Redesigning a minibinder for a sigma-70 factor

The target is an RNA polymerase sigma-70 factor from Bacteroidota.

Target sequence: MSPLEKQLWEKIQEGDLHAFRILFDTYYPLLLSYAYGILLVKEDAEEVAMDLFSDLWNHRTTIQIDFSLKSYLVKSIHNRCLNLLRQQKTRGSKVNLDLYDLVQTELTDKGNSIVENLEGKEMEKEILHAVDSLPSQCREVFYLSRFKQMKIKEIAAYLKISESTVKTQLARALEKLSARIKRHE

Starting minibinder sequence: SKEEIIQKKIEDLIDRAWATAEEVSKKGRKKEFKQLLQIPALLYKMSDAKTKKDKKKYAKQIEKIANKMDPNKVDITFYLDLKELLIELIQ

Folding the sequences together gives this model.
């Protein structure tokens, strides 16, 4: 854990809400985008991310974070997404059954790699470098999706391209980011 | 301008939402804390929105949260100022 992350987390554990606001502003957009990529339902992704941050604050004195604050948050949002898909699977939805099976298979392999590769300052550098290395349209689509939280239809209208092209470019951005995370095992 | 006044109100309410979250946290009001976390997240989006239509969309989402909040369990001045802004943007 970097000295800055360690200091931030220690202040949060002491009840410093200003430190918590910094954590929230830094990670909420990332974790929301991660959850949205898994759940594909905006309201579900928002609920899962808000539950994570609310629980993080409420249990701040008992949560042990040994290696990386970022890795802990990514692993936590990942597990919360799987739990939600599992709950939806028990309600008998065929679409949710397909999503649960896909996420369980892919994220078991990719999730461990993502958690391991999101540790430390070198990981942050590699993610930013990977984003910068994306083709211009691919980077722009990823930025609009991640940081502006625009829907695929809205991105398509804004960039004057098809929804199919937006989906393709977003998938390429996520694949490139996942590949660079794996390289840092 | 009117747009500048609205933007300043949004920015003020973001800071006040966090201050209110601190108050409810100190009182052990976990439900209200989670509700309040959603408000600055949506206010950030509303602040960045480029069209009145998008600002109205986020204002409606915040209104749903505010309508579920117990006004006796949060700072009343924050609650009323928030709802006043939402009414202005939804009209």

Every structure and every change in binding described here is a computed prediction, not a laboratory measurement.

The first variant gives the binder phenylalanine in place of Trp18, alanine in place of Ser25, glutamate in place of Tyr44 and aspartate in place of Lys50. Its predicted engagement of the target wanes sharply, and the starting design remains the parent sequence. In the parent, Trp18 rests against the target's Phe20, Arg21 and Phe24, while Ser25 and Tyr44 hydrogen-bond to target Trp57 and Asp25, respectively. Lys50 has no lasting contact. The variant cannot be placed reliably, but a smaller ring, a missing hydroxyl and an acid beside Asp25 could each contribute.

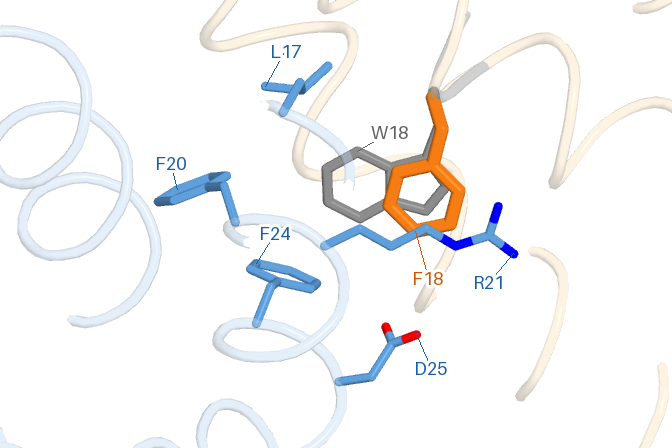
Phenylalanine (orange) in place of Trp18 (gray), overlaid on the parent's pose, with target Leu17, Phe20, Arg21, Phe24 and Asp25 in blue. Only one of the repeated predictions is pictured each time, with dashes for its possible hydrogen bonds; a bond that most other predictions lack is treated as absent in the text.

Next come aspartate in place of Ile14, methionine in place of Glu22, isoleucine in place of Gln38 and histidine in place of Lys57. With the parent sequence as the baseline, they greatly lower predicted affinity. Ile14 originally grazes target Arg21, Glu22 meets target Leu17, and Gln38 lies against target Met50. No dependable complex emerges, so the contacts cannot identify the cause.

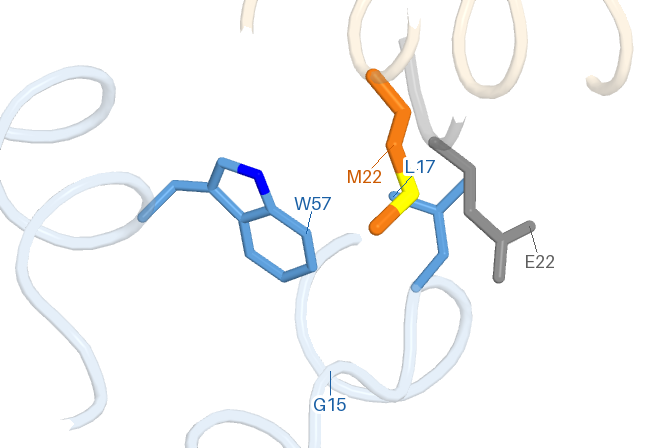
Methionine in place of Glu22, with target Gly15, Leu17 and Trp57.

Lysine in place of Gln38, together with phenylalanine in place of Tyr79, likely wins on predicted binding against the parent sequence. Lys38 keeps the contact with target Met50 and adds a salt bridge to target Glu47. Lysine suits such a spot, with a hydrocarbon stem for the methionine and a positive tip for the acid. That is a plausible explanation, although Phe79, off the interface in the fourth helix, may also contribute. Both substitutions carry forward.

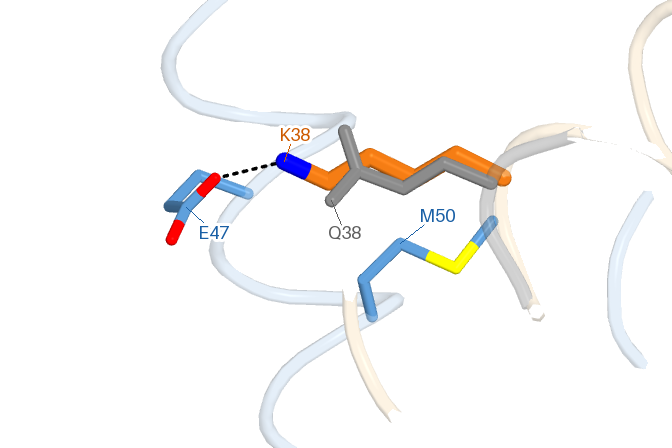
Lysine in place of Gln38, with target Glu47 and Met50.

The next change is methionine in place of Phe33 and histidine in place of Lys34, both in the second helix. The predicted effect is a far looser hold. Phe33 normally nestles among target Leu17, Phe20 and Trp57, while Lys34 forms salt bridges with target Glu47 and Asp51. The variant has no convincing bound arrangement, perhaps because methionine lacks the flat ring and histidine is shorter than lysine and mostly uncharged.

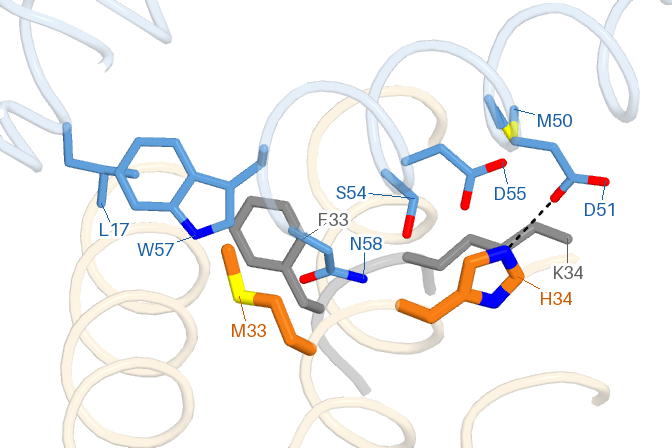
Histidine in place of Lys34 and methionine in place of Phe33, with target residues including Leu17, Asp51, Ser54 and Trp57.

With phenylalanine in place of Leu85, binding is predicted to be enhanced. Neither side chain at this fourth-helix position makes sustained contact with the target, so the contacts do not explain the gain. The larger ring may improve the binder's own packing. Phe85 joins the parent sequence.

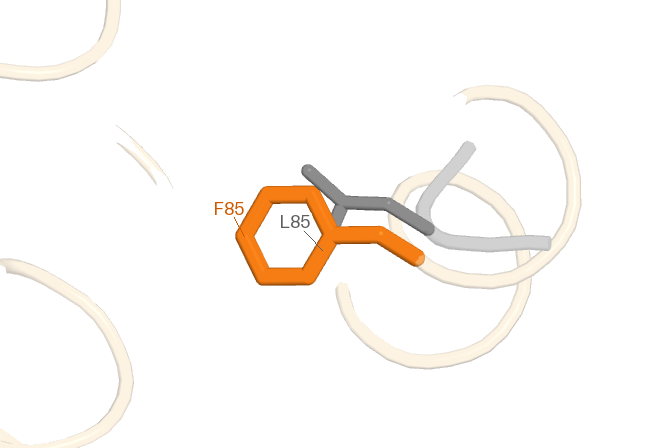
Phenylalanine in place of Leu85, with no target residue near enough to draw.

For a variant with tyrosine in place of Glu22 and glycine in place of Ala41, modelled engagement falls steeply. Tyr22 keeps the contact with target Leu17 and also reaches target Trp57, but Gly41 loses alanine's contacts with target Phe24 and Tyr28. Removing that methyl group, and putting flexible glycine into the second helix, may cost more than the new ring offers.

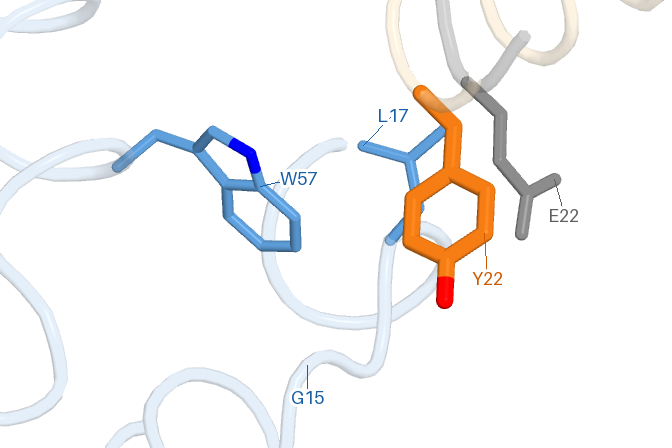
Tyrosine in place of Glu22, with target Gly15, Leu17 and Trp57.

Relative to the parent sequence, tyrosine in place of Phe33 drastically lowers predicted affinity. The parent's ring sits among target Leu17, Phe20, Ser54 and Trp57, and one added hydroxyl leaves the binder without a trustworthy placement. This largely nonpolar pocket probably lacks either the room or a suitably positioned hydrogen-bond partner for it.

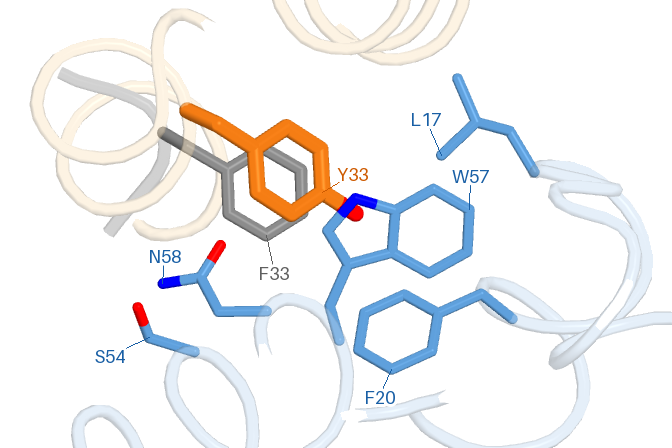
Tyrosine in place of Phe33, with target Leu17, Phe20, Ser54, Trp57 and Asn58.

Another variant combines alanine in place of Ile14, valine in place of both Thr20 and Lys34, and leucine in place of Phe85. Against the parent sequence, it likely loses on predicted binding by a wide margin. Of these binder positions, only Lys34 has substantial contacts, and valine cannot replace its salt bridges to target Glu47 and Asp51. Leu85 also reverses an earlier gain. Without a reliable complex, these effects cannot be separated.

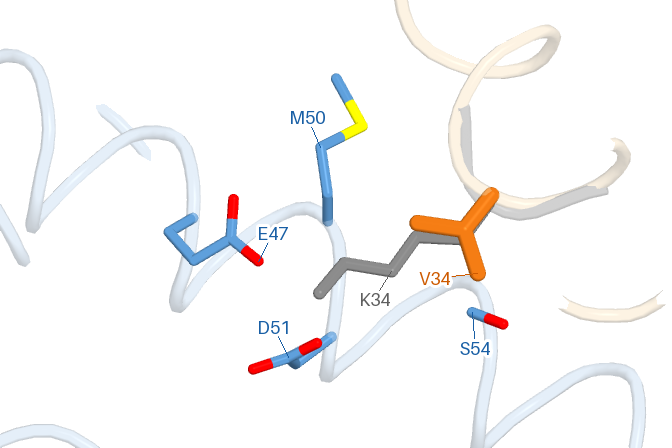
Valine in place of Lys34, overlaid on the parent's pose, with target Glu47, Met50, Asp51 and Ser54.

Now the change is phenylalanine in place of Glu22 and leucine in place of Phe33, and the computed hold is much looser. Phe22 still touches target Leu17. Leu33, however, retains only target Trp57, giving up Leu17, Phe20 and Ser54, and the binder's neighbouring Lys34 loses target Met50. Leucine is hydrophobic, but it seems to fill this pocket poorly.

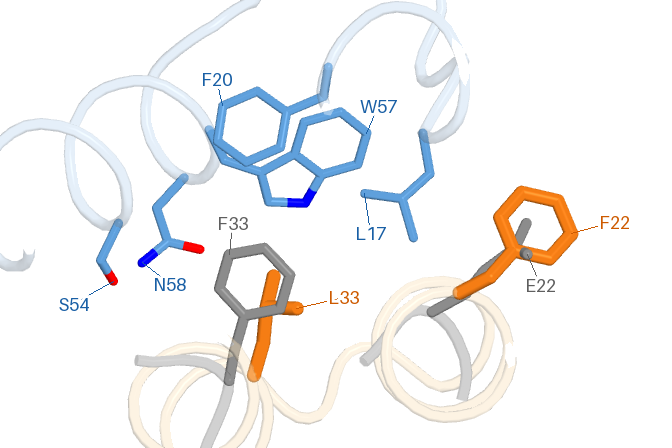
Leucine in place of Phe33 and phenylalanine in place of Glu22, with target Leu17, Phe20, Ser54, Trp57 and Asn58.

With valine in place of Lys34 and histidine in place of Tyr44, binding is expected to be greatly reduced. Val34 still meets target Ser54, but the salt bridges to target Glu47 and Asp51 disappear, as does the contact with Met50. His44 loses tyrosine's light touch on target Arg21 and Asp25. The missing positive charge is the likelier culprit, consistent with the other replacements of Lys34, though none is tested alone.

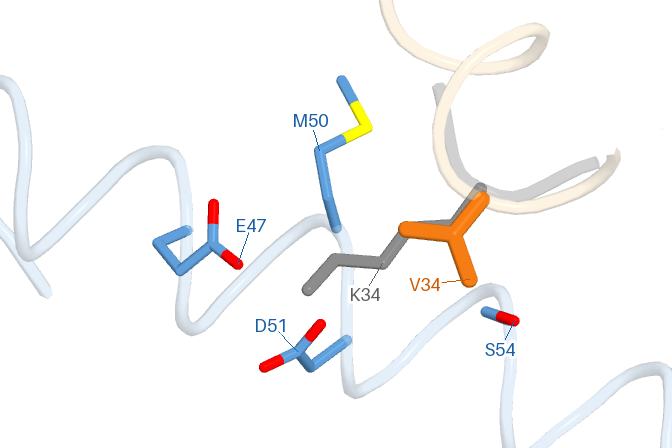
Valine in place of Lys34, with target Glu47, Met50, Asp51 and Ser54.

Predicted engagement by a variant with arginine in place of Trp18 drops severely. From the first helix, tryptophan spreads across target Leu17, Phe20, Arg21 and Phe24, whereas the arginine variant finds no well-defined way to bind. It probably suffers both from losing the broad ring and from bringing a positive charge close to target Arg21.

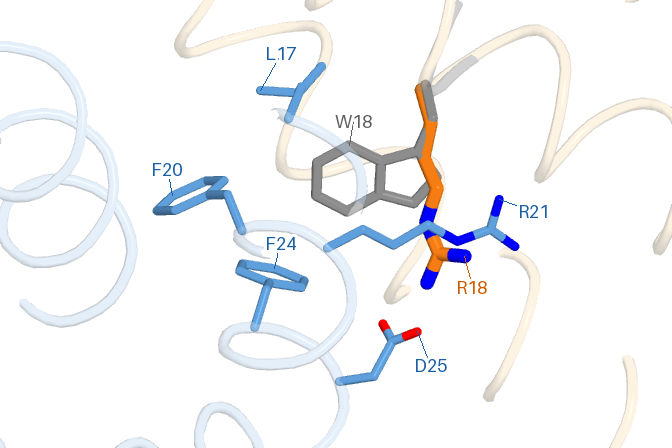
Arginine in place of Trp18, overlaid on the parent's pose, with target Leu17, Phe20, Arg21, Phe24 and Asp25.

Compared with the parent sequence, valine in place of Ile10 keeps predicted affinity near baseline. Neither residue at this first-helix position consistently touches the target, so trimming one carbon apparently matters little. The parent keeps Ile10.

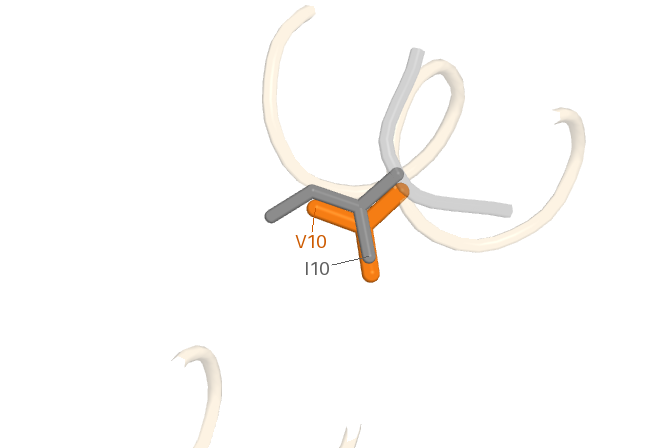
Valine in place of Ile10, with no target residue near enough to draw.

Phenylalanine in place of Tyr58 likely ties with the parent sequence on predicted binding. Tyr58, in the third helix, only brushes target Lys42. That marginal contact vanishes with the hydroxyl and seems dispensable. The substitution is not carried forward.

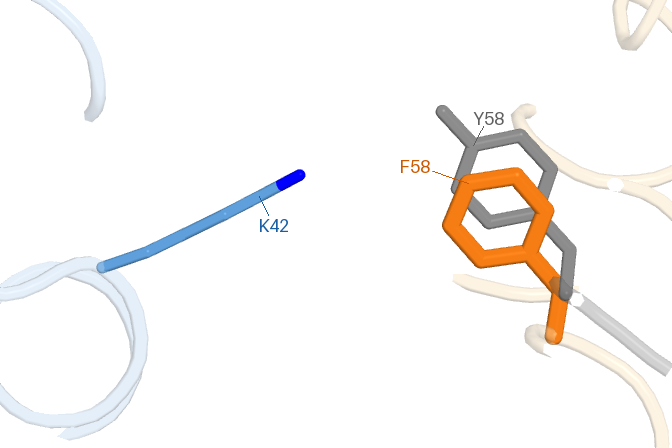
Phenylalanine in place of Tyr58, with target Lys42.

The following change is leucine in place of Glu22 and valine in place of Ala41. The modelled hold is neither appreciably tighter nor looser. Leu22 leans on target Leu17, and Val41 on target Phe24 and Tyr28, just as their predecessors do. Unchanged partners fit the similar result, and the parent sequence stays as it is.

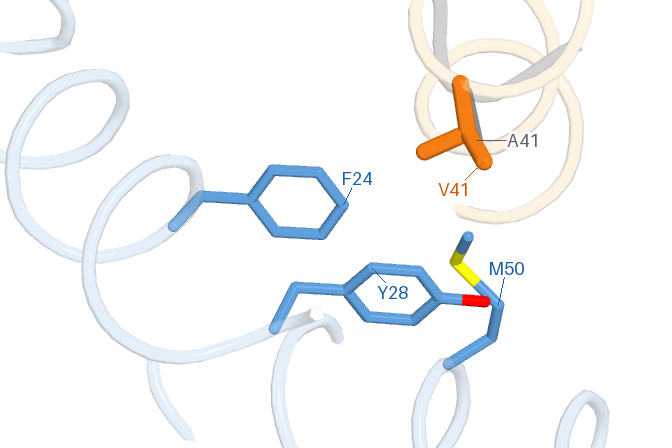
Valine in place of Ala41, with the parent binder overlaid on the new pose beside target Phe24, Tyr28 and Met50.

With isoleucine in place of Ala21 and valine in place of Ala41, binding is expected to improve. Ile21 presses against target Leu17, which alanine hardly reaches, and Val41 sits against target Phe24 and Tyr28. Other contacts shift: binder Trp18 and Phe33 lose Leu17, and binder Leu37 trades target Phe53 for Met50. Added nonpolar bulk may give a closer fit, though neither substitution is isolated. Both enter the parent sequence.

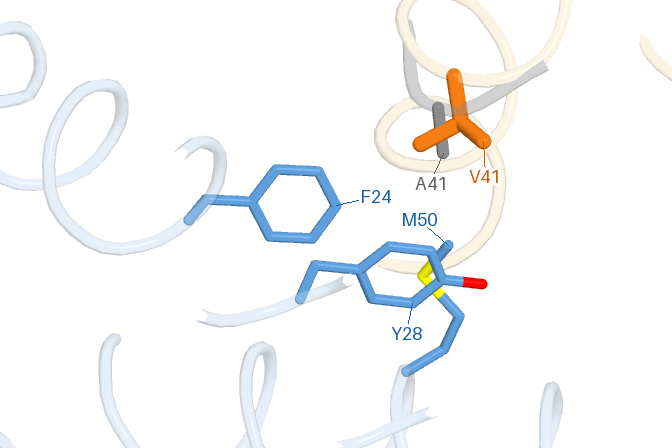
Valine in place of Ala41, with target Phe24, Tyr28 and Met50.

When the binder has glutamate in place of Lys30 and phenylalanine in place of Leu37, its computed engagement weakens greatly. In the parent, Lys30 lies against target Asn58, and Leu37 against target Phe24 and Met50. The variant's position is too uncertain to interpret, but the ring may crowd the middle of the interface, and glutamate may be unwelcome near an already acidic target helix.

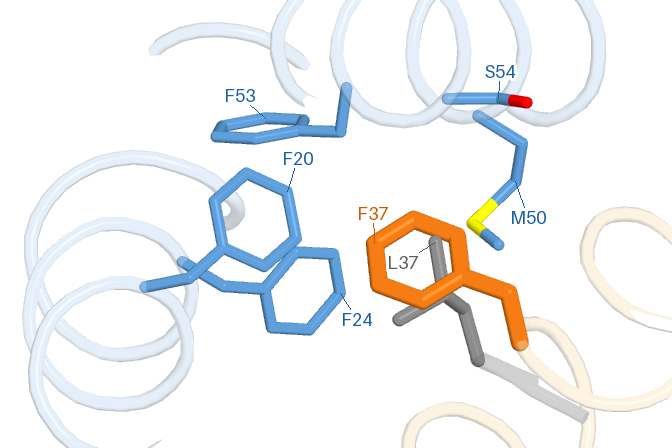
Phenylalanine in place of Leu37, with target Phe20, Phe24, Met50, Phe53 and Ser54.

Another variant has alanine in place of Ile21, glycine in place of Glu22, isoleucine in place of Pro40 and glutamate in place of Lys53. With the parent sequence as the baseline, these raise predicted affinity. Binder positions 21 and 22 largely withdraw from target Leu17, while Trp18 regains it and Lys38 recovers its salt bridge to target Glu47. Ile40 and Glu53 make no persistent target contact, though removing a proline may steady the second helix. No single substitution can take the credit, and all four are kept.

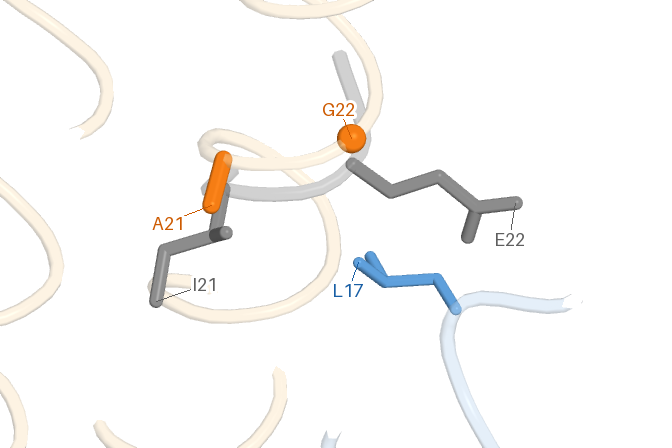
Glycine in place of Glu22 and alanine in place of Ile21, with target Leu17.

Against the parent sequence, leucine in place of both Phe33 and Lys38 likely loses heavily on predicted binding. Leu33 keeps target Ser54 but loses Phe20 and Trp57, while Leu38 keeps target Met50 but cannot pair with Glu47. Elsewhere, binder Trp18 loses target Leu17, and binder Lys45 loses its salt bridge to target Glu46. An underfilled pocket and lost charge pairing could both be responsible.

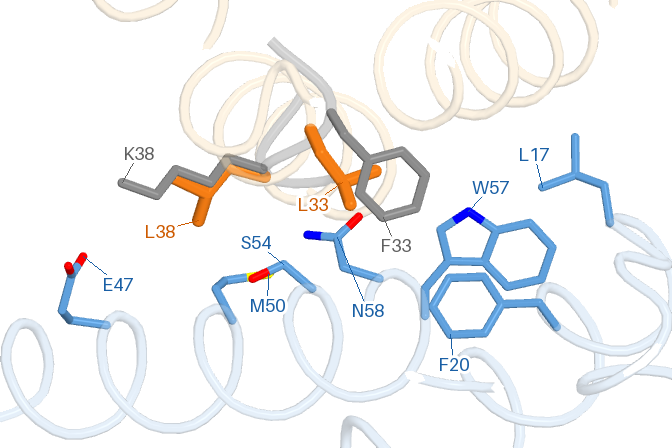
Leucine in place of both Phe33 and Lys38, with target residues including Phe20, Glu47, Met50, Ser54 and Trp57.

The best design overall is therefore the standing parent sequence, which differs from the start by Gly22, Lys38, Ile40, Val41, Glu53, Phe79 and Phe85. Its predicted binding is far better than the starting design's, and its interface is modelled with confidence.

Final sequence: SKEEIIQKKIEDLIDRAWATAGEVSKKGRKKEFKQLLKIIVLLYKMSDAKTKEDKKKYAKQIEKIANKMDPNKVDITFFLDLKEFLIELIQ

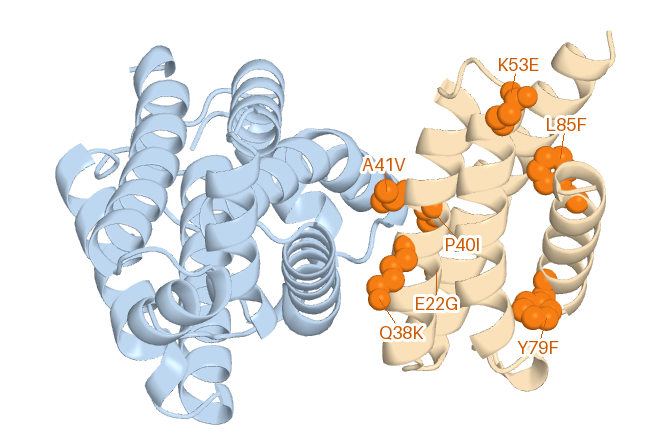
The whole final complex, with the target in pale blue, the binder in pale orange and the side chains that differ from the start as orange spheres.

The predictions favor a binder that covers this target's nonpolar patch with closely fitting side chains. Trp18 supplies a broad ring for target Leu17, Phe20, Arg21 and Phe24, and Phe33 supplies a plain phenyl ring for target Phe20, Ser54 and Trp57. These two have the clearest support, since a single substitution at either sharply weakens predicted binding. Beside them, moderately sized aliphatic residues fit: Leu37 and Val41 together cover target Phe24, Tyr28 and Met50.

Around that core, the models favor complementary charges and hydrogen bonds. Binder Lys34, Lys38 and Lys45 face the target's acidic run of Glu46, Glu47 and Asp51, while binder Asp15 pairs with target Arg21. The hydroxyl-bearing Ser25 and Tyr44 bond to target Trp57 and Asp25, and Lys30 rests on target Asn58. Positions off the interface can help too, as Phe85 shows.

The predictions argue against arginine at binder position 18 and tyrosine at 33. Less directly, because the evidence comes from combined substitutions, they also disfavor nonaromatic residues at 33, loss of the positive charge at 34, a bulky ring at 37 and glycine at 41.